# Substitutions in an antibody Fv against a Helicobacter addiction module antidote protein

Target sequence: MVTFSDLDISRYLNTEEKRLAYLNAMLEDGDEAQIKRALRDIAKAEGKTLKSPQKSLLQALKELGFVLEAKACKNA

Starting Fv: VH: QVQLKESGPGLVAPSQSLSITCTVSGFSLTSYRVHWVRQPPGKGLEWLGVISTGGSAYYNSALMSRLSINRDNSKSQVFLKLNSLQTDDTAIYYCARDIYSGTFIIYYWGQGTLVTVSA VL: DIQMTQSPASLSASVGETVTITCRASENISFLLAWYQHKQGKSPQLLVYNIDNLAEGVPSRFSGSGSGTQFSLKINSLQPEDFGSYYCQHNPFNVYTFGGGTKLEIK

A model of the two together, with the target as the first chain:
């Protein structure tokens, strides 16, 4: 089993493009805990604190200035 | 047991298209990303692209006009297509997987398949 | 795009020597830096991830270090099996970049 170093990714997230890329990667490839971690990392990078740690995913995204778009799958 | 295996054409003429299949076992393509990497003879490793668990693909910007990555989840296969081949596209082509979901670190590799682009 | 400049391009050293390979990023990449070993006829293998964490099964004579834009892989007490090529890689979320590589020849 390979272990991870738990480094502060927020220092890397110094542009909107990097924050959006990180968020999308975690939404696509992360589990629920990893997505919650990503939202905290993004908030820290922007100098913000999420108002509620139990806040829903949609509320956290809106607080950080993101919106979700749904696209239909062309082939299931 | 995690395994990846590339299957390609061996020899292809210039200007044609390359198609390589990566067949995976021991995991689902809906749970793990698959990368493509190549190494031209006598040169270094070059990252080509990745397909996410949701099916979106991201590419090396130098190749993205000629490159596409697709998959068939039910067959556990990932496909690499490279168009408008040139002789410098000769390389060993590898598919590879991240350690875990959400980690972004390549760990599992296929054996590689040599593709030669020659008249 | 981020560029990864690796040096030296090639290196000869004797068994038992210590060598250091360096990698420079065109901008701050935080901890998003891995090292791979690639021996001819074999698949690449992860050596180090997140700058300084050894992958499972990698001998302790390998070590990674660095921060920000400059990184190093050190191999203490070279062994015959260490010959081959070494690559740094910036591994952000969706677009990855390898360094140009260092060919290590044992003499």
């Amino acid at each position: 089993m390979v272990t991870f170093s738990d480094l502060d990714i927020s220092r890397y997230l110094n542009t909107e493009e990097k924050r959006l890329a990180y968020l999308n990667a975690m939404l696509e490839d992360g589990d629920e805990a990893q997505i919650k971690r990503a939202l905290r990392d993004i908030a820290k990078a922007e100098g913000k604190t999420l108002k509620s740690p139990q806040k829903s995913l949609l509320q956290a995204l809106k607080e950080l200035g993101f919106v979700l778009e749904a696209k239909a799958c062309k082939n299931a | 047991q995690v395994q990846l295996k590339e299957s390609g054409p061996g020899l292809v003429a210039p200007s044609q298209s390359l198609s390589i299949t990566c067949t995976v076992s021991g995991f689902s393509l809906t749970s793990y990303r698959v990368h493509w990497v190549r190494q031209p003879p006598g040169k270094g490793l070059e990252w080509l692209g990745v397909i996410s668990t949701g099916g979106s693909a991201y590419y090396n910007s130098a190749l993205m006009s000629r490159l596409s990555i697709n998959r068939d989840n039910s067959k556990s296969q990932v496909f690499l297509k490279l168009n408008s081949l040139q002789t410098d596209d000769t390389a060993i082509y590898y598919c590879a997987r991240d350690i875990y979901s959400g980690t972004f670190i390549i760990y599992y590799w296929g054996q590689g398949t040599l593709v030669t682009v020659s008249a | 795009d981020i560029q990864m400049t690796q040096s030296p391009a090639s290196l000869s050293a004797s068994v038992g020597e210590t060598v250091t390979i360096t990698c420079r990023a065109s901008e701050n990449i935080s901890f998003l830096l891995a090292w791979y070993q690639h021996k001819q006829g074999k698949s690449p293998q992860l050596l180090v991830y997140n700058i300084d964490n050894l992958a499972e099964g990698v001998p302790s004579r390998f070590s990674g270090s660095g921060s920000g834009t400059q990184f190093s892989l050190k191999i203490n007490s070279l062994q015959p099996e260490d010959f081959g090529s070494y690559y740094c890689q910036h591994n952000p979320f969706n677009v990855y970049t390898f360094g140009g590589g260092t060919k290590l020849e044992i003499k």

The target is a Helicobacter addiction module antidote protein, or possibly one domain of it. At the start, VH CDR-H1 and CDR-H2 meet its acidic helical residues Glu28 and Asp29, while CDR-H3 reaches the N-terminal loop at Val2 and Phe4. VL covers a largely hydrophobic patch around Ile9 and Tyr12.

Every structure and binding effect here is computed, and none has been measured. Numbering is sequential along each chain, and residues without a VH or VL label belong to the target. Each mutant is built on, and compared with, the best design so far: the incumbent.

## VH S56A and VH T103S

VH Ser56 hydrogen-bonds to Glu28, and VH Thr103 packs against Phe4. Trimming both is predicted to be neutral, so the starting design stays. VH Ala56 only grazes Glu28 and VH Ser103 makes no lasting contact, suggesting that neither original interaction is essential.

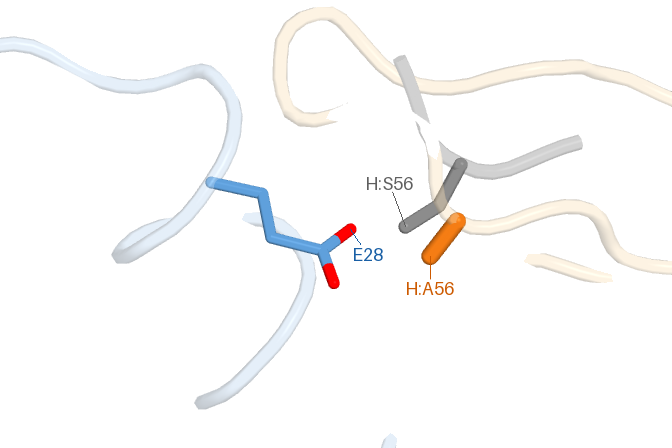
VH S56A beside target Glu28, with the old side chain gray, the new one orange and the target blue. Only one of the repeated predictions is pictured each time, with dashes for its possible hydrogen bonds; the text follows the consensus of the predictions, so the two can differ.

## VH Y100Q and VL F93L

VH Tyr100 brushes Met1, Val2 and Phe4, while VL Phe93 nestles among Ile9, Tyr12, Leu13, Ala21, Tyr22 and Ala25. Predicted affinity falls, and the mutant has no reliable pose. Leucine may fill this broad patch less well than a ring, though both substitutions remove an aromatic group.

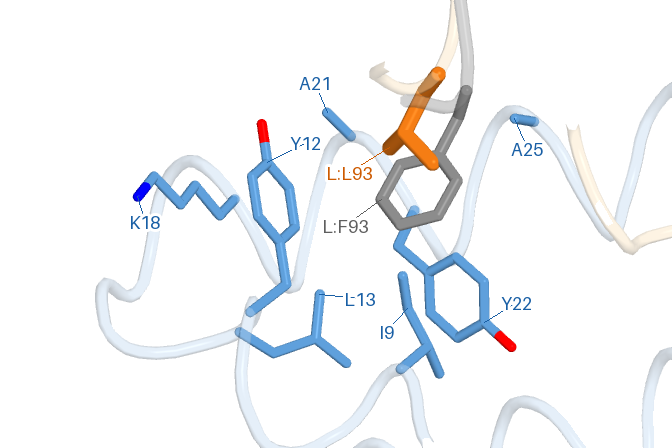
VL F93L with target Ile9, Tyr12, Leu13, Tyr22 and nearby residues.

## VH R33I and VL F93Y

VH Arg33 lies against Asp29, and VL Phe93 occupies its hydrophobic patch. The pair is predicted to be severely damaging. No trustworthy pose emerges, but removing a positive charge beside an aspartate and pushing a hydroxyl into a nonpolar site are both plausible costs.

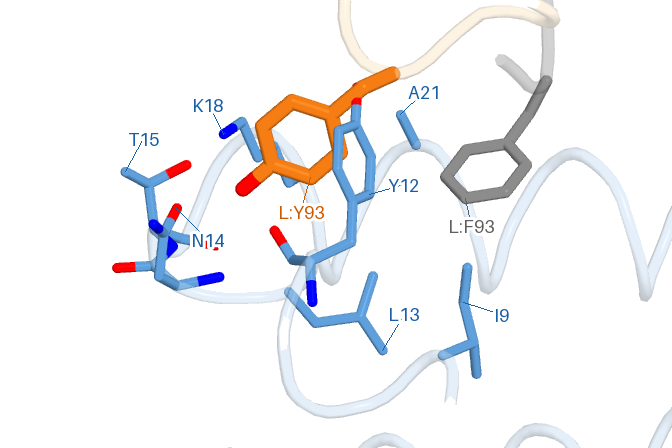
VL F93Y laid onto the incumbent's pose, near target Ile9, Tyr12, Leu13 and Ala21.

## VH G54E and VH Y58F

VH Gly54 skims Glu28, to which VH Tyr58 hydrogen-bonds. This mutant is inferior by the score, and its placement is uncertain. The new glutamate may repel Glu28, while phenylalanine lacks the hydroxyl for the old bond.

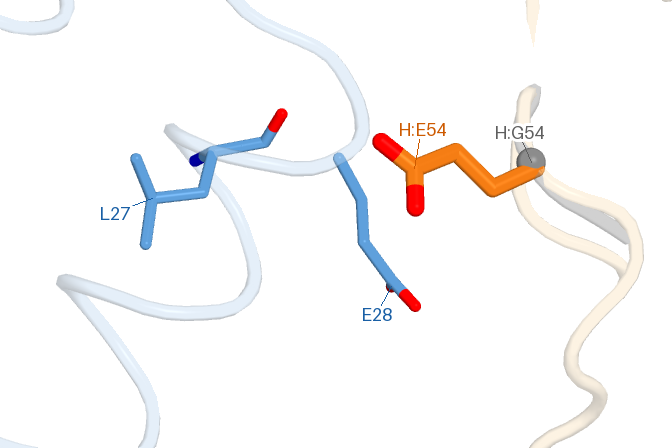
VH G54E laid onto the incumbent's pose, beside target Leu27 and Glu28.

## VL P92W and VL F93N

VL Pro92 has slight contact with Tyr12, next to the extensively packed VL Phe93. Predicted affinity decreases, with no dependable pose. Asparagine probably suits the hydrophobic patch poorly, and replacing proline may also reshape CDR-L3.

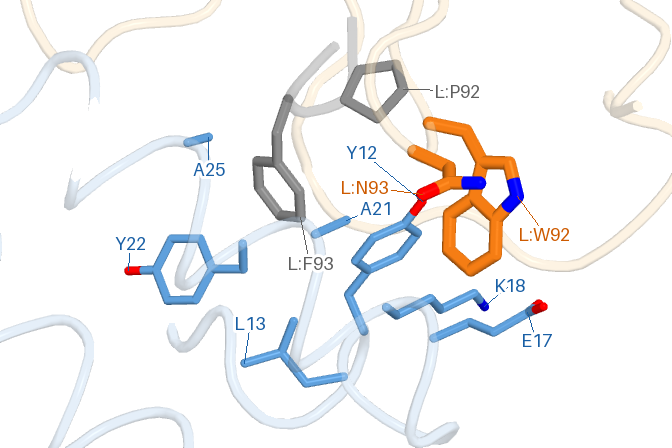
VL P92W and F93N laid onto the incumbent's pose, near target Tyr12, Leu13, Ala21 and Tyr22.

## VH S52Y and VL L32T

VH Ser52 sits against Glu28, and VL Leu32 against Ile9 and Tyr12. The combination is predicted to be deleterious and leaves the pose unresolved. Tyrosine could crowd the acidic site, while threonine offers less nonpolar surface than leucine.

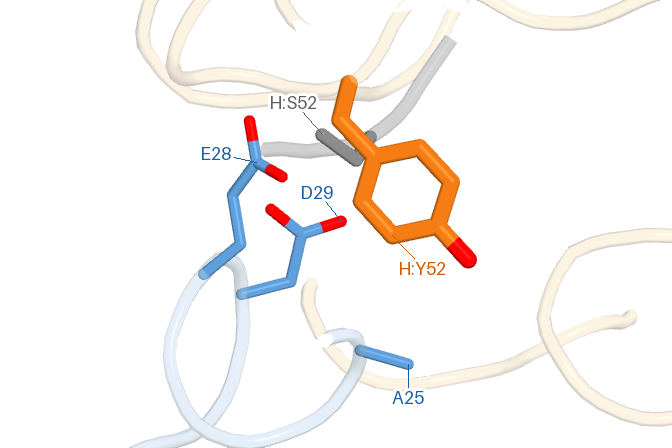
VH S52Y with target Ala25, Glu28 and Asp29.

## VH T53F and VL N28K

VH Thr53 hydrogen-bonds to Asp29 and the Glu28 backbone; VL Asn28 lies at the margin near Lys18. Again predicted affinity falls without a credible pose. Losing the threonine hydroxyl is a likely cost, although placing lysine near lysine could contribute.

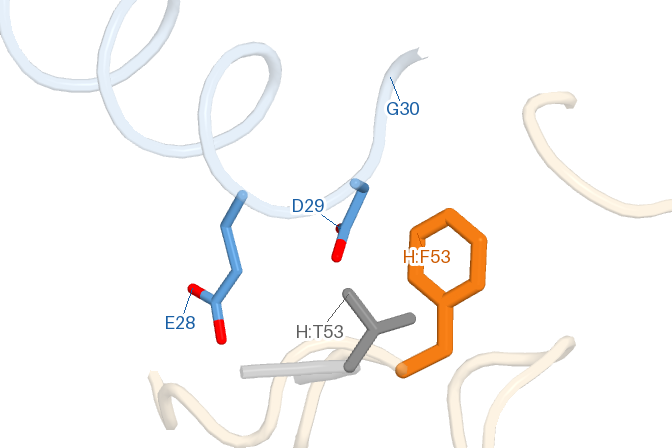
VH T53F with target Glu28, Asp29 and Gly30.

## VH F104L and VL Y49V

VH Phe104 rests on Ala25 and Met26. Framework residue VL Tyr49 packs on Phe4 and hydrogen-bonds to the backbone of Thr3 and Phe4. The substitutions are predicted to be tolerated, and the starting design remains the incumbent. In a different pose, VH Leu104 contacts Tyr22, Ala25 and Met26, and VL Val49 meets Tyr12. This new packing may offset the lost bonds.

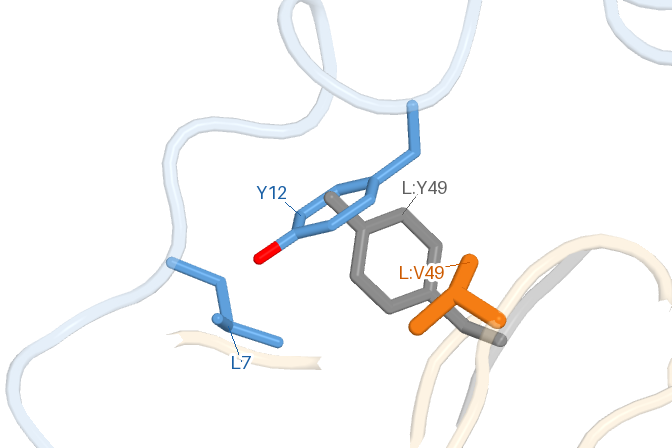
VL Y49V near target Leu7 and Tyr12, with the old binder laid onto the new pose.

## VH G54S and VH S101N

VH Gly54 hardly reaches Glu28. VH Ser101 hydrogen-bonds to the Asp29 backbone and, through its own backbone, to Gln34. Predicted affinity rises sharply, and this mutant becomes the incumbent.

VH Ser54 hydrogen-bonds to Glu28 and makes a backbone-to-backbone bond with Lys74. VH Asn101 packs on Phe4 and bonds to the Ser5 backbone, while its own backbone bonds to Arg37 and the Leu7 backbone. The neighboring VH Tyr100 now hydrogen-bonds to Tyr22 and packs on Met26 and Gln34. CDR-H3 thus appears to tie the N-terminal loop to the helical surface, though the gain cannot be assigned to either substitution alone.

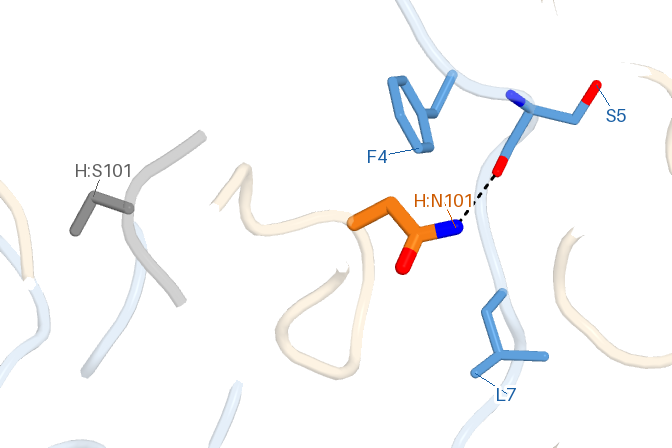
VH S101N near target Phe4, Ser5 and Leu7, with the old binder laid onto the new pose.

## VH N101R and VL F93N

VH Asn101 links Ser5, Leu7 and Arg37, and VL Phe93 still covers its patch. This mutant is far inferior by the score and has no reliable pose. Arginine may be too long, or repelled by Arg37, and VL F93N again removes a well-packed ring.

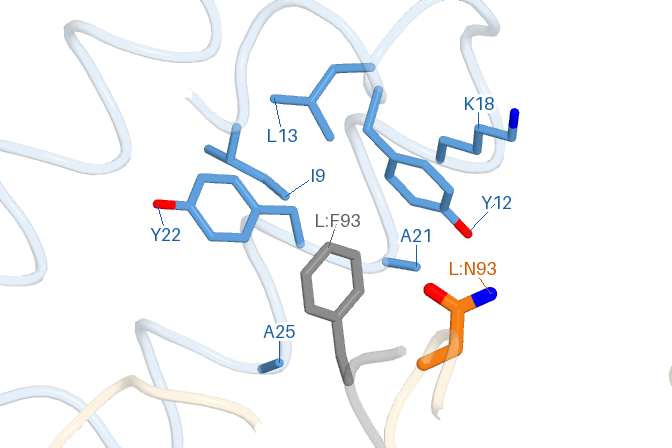
VL F93N laid onto the incumbent's pose, near target Ile9, Tyr12, Leu13 and Tyr22.

## VH Y58N and VL F31P

VH Tyr58 hydrogen-bonds to Glu28, and VL Phe31 contacts Leu7, Arg11 and Tyr12. The pair is predicted to be advantageous and is carried forward.

VH Asn58 has no persistent contact, so the tyrosine's bond appears dispensable. VL Pro31 still packs on Leu7 and Tyr12. Elsewhere, VH Phe104 reaches Asp29, VL His90 packs on Tyr12 and VL Glu56 bonds to the Thr3 backbone. Proline may stiffen CDR-L1, but the substituted residues' own contacts do not explain the gain.

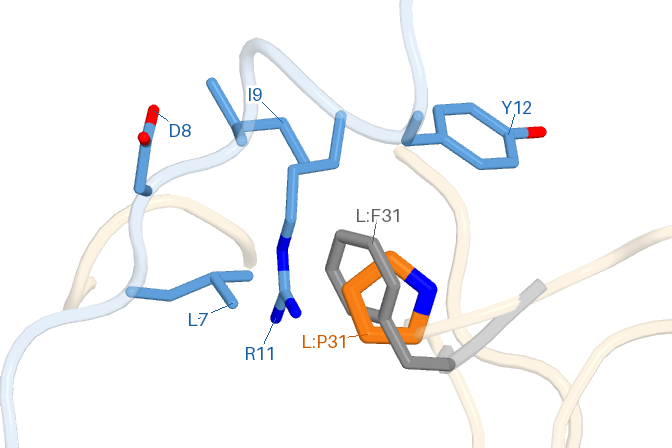
VL F31P with target Leu7, Ile9, Arg11 and Tyr12.

## VH S52N and VL S30L

VH Ser52 now hydrogen-bonds to Glu28 as well as packing on it; VL Ser30 grazes Tyr12. Predicted affinity decreases steeply. VH Asn52 keeps the bond and reaches Asp29, while VL Leu30 stays peripheral. However, VH Thr53 loses its bond to the Glu28 backbone, and VH Tyr100 its bond to Tyr22. The larger residue at VH 52 may displace its neighbors.

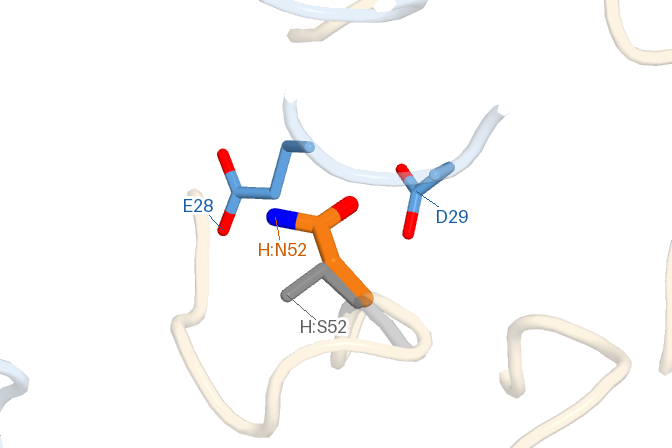
VH S52N with target Glu28 and Asp29.

## VH N101D and VL S30I

VH Asn101 bonds to Ser5, Leu7 and Arg37, whereas VL Ser30 scarcely meets Tyr12. These substitutions are predicted to be damaging. The pose shifts, VH Asp101 keeps only the Ser5 bond, and VH Tyr100 loses its Tyr22 bond and its packing on Arg37. VL Ile30 gains packing on Ile9 and Tyr12, apparently too little to compensate.

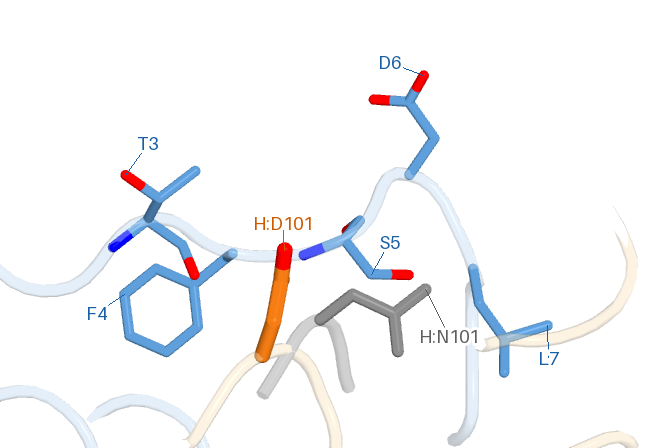
VH N101D with target residues Thr3 through Leu7.

## VH S54L and VH N101S

VH Ser54 hydrogen-bonds to Glu28, and VH Asn101 holds Ser5, Leu7 and Arg37. Predicted affinity is about unchanged, so the incumbent stays. In a shifted pose, VH Leu54 packs on Glu28 and Cys73 and makes a backbone bond with Lys74. VH Ser101 returns to Asp29 and Gln34, and VH Arg33 loses its salt bridge with Asp29. Gains and losses may cancel; asparagine at VH 101 is not indispensable in this combination.

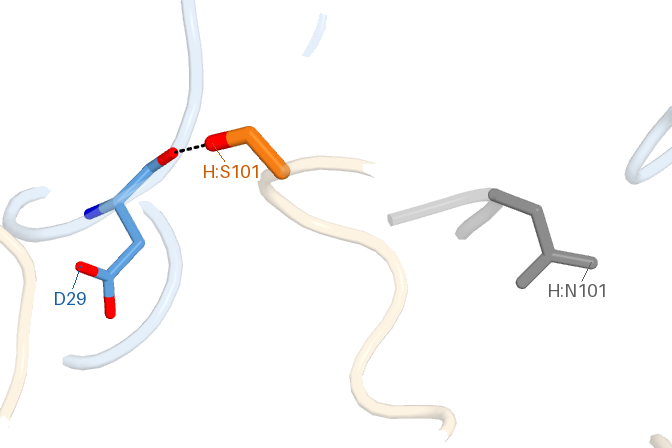
VH N101S near target Asp29, with the old binder laid onto the new pose.

## VH Y100D and VL P31H

VH Tyr100 bonds to Tyr22 and packs on Met26, Gln34 and Arg37; VL Pro31 lies on Leu7 and Tyr12. The mutant is predicted to be strongly deleterious. VH Asp100 makes no stable contact, VL His31 retains only Leu7, and VH Asn101 loses its bonds to Ser5, Leu7 and Arg37. The tyrosine ring probably helps seat CDR-H3, though the VL substitution may share responsibility.

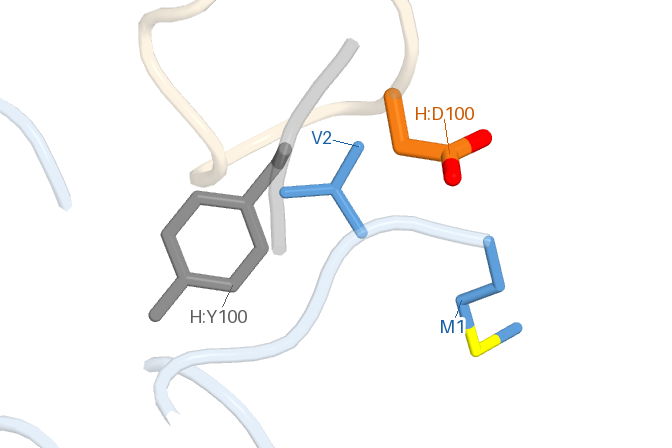
VH Y100D near target Met1 and Val2, with the old binder laid onto the new pose.

## VH S54L and VH Y108W

VH Ser54 bonds to and packs on Glu28, while VH Tyr108 only brushes Val2. Predicted affinity increases, giving a new incumbent. VH Leu54 packs on Glu28 and Cys73, and VH Trp108 just reaches Phe4. VH Tyr100 gains a hydrogen bond to Arg37, and VL Tyr49 one to Ser5. Leucine's added packing may help, this time with VH Asn101 retained, but an indirect effect of tryptophan cannot be excluded.

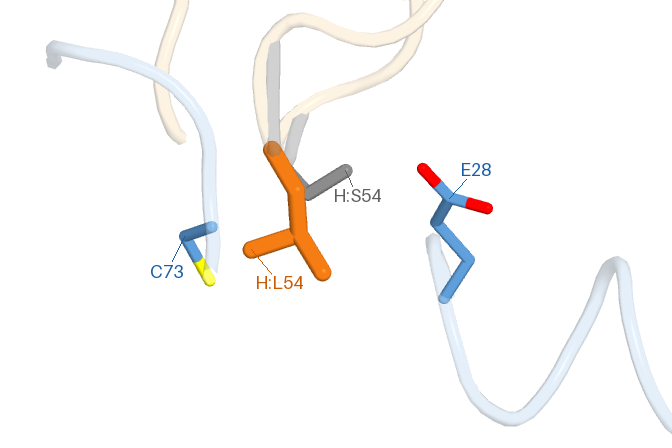
VH S54L with target Glu28 and Cys73.

## The final design and what the target wants

The best design overall carries VH G54L, Y58N, S101N and Y108W, with VL F31P. It is far superior to the start by the score, and its interface is modelled with confidence.

Final Fv: VH: QVQLKESGPGLVAPSQSLSITCTVSGFSLTSYRVHWVRQPPGKGLEWLGVISTLGSANYNSALMSRLSINRDNSKSQVFLKLNSLQTDDTAIYYCARDIYNGTFIIYWWGQGTLVTVSA VL: DIQMTQSPASLSASVGETVTITCRASENISPLLAWYQHKQGKSPQLLVYNIDNLAEGVPSRFSGSGSGTQFSLKINSLQPEDFGSYYCQHNPFNVYTFGGGTKLEIK

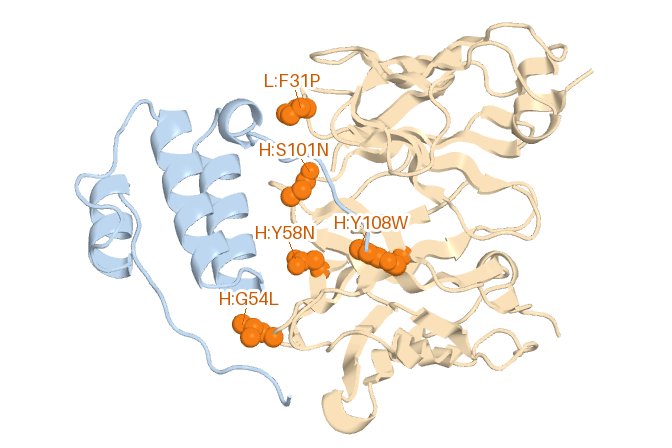
The final complex, with the target pale blue, the binder pale orange and side chains that differ from the start as orange spheres.

Because substitutions come in pairs, the preferences at individual positions are inferences. At Glu28 and Asp29, the predictions favor a positive charge at VH 33 and small hydroxyl residues at VH 52 and 53. Leucine suits VH 54, where it reaches Cys73, and the hydrogen bonds from VH 56 and 58 appear optional.

In CDR-H3, they favor tyrosine at VH 100, spanning Tyr22, Met26, Gln34 and Arg37, beside a compact, neutral, polar residue at VH 101, preferably asparagine. VH Ile99, Ile105 and Tyr107 supply nonpolar packing for Phe4.

At Ile9 and Tyr12, they favor phenylalanine at VL 93, supported by VL Leu32 and Pro31. Every mutant that replaces VL Phe93 has lower predicted affinity. The predictions also argue against enlarging VH 52 or 53, adding negative charge beside Glu28, and placing charged side chains at VH 100 or 101.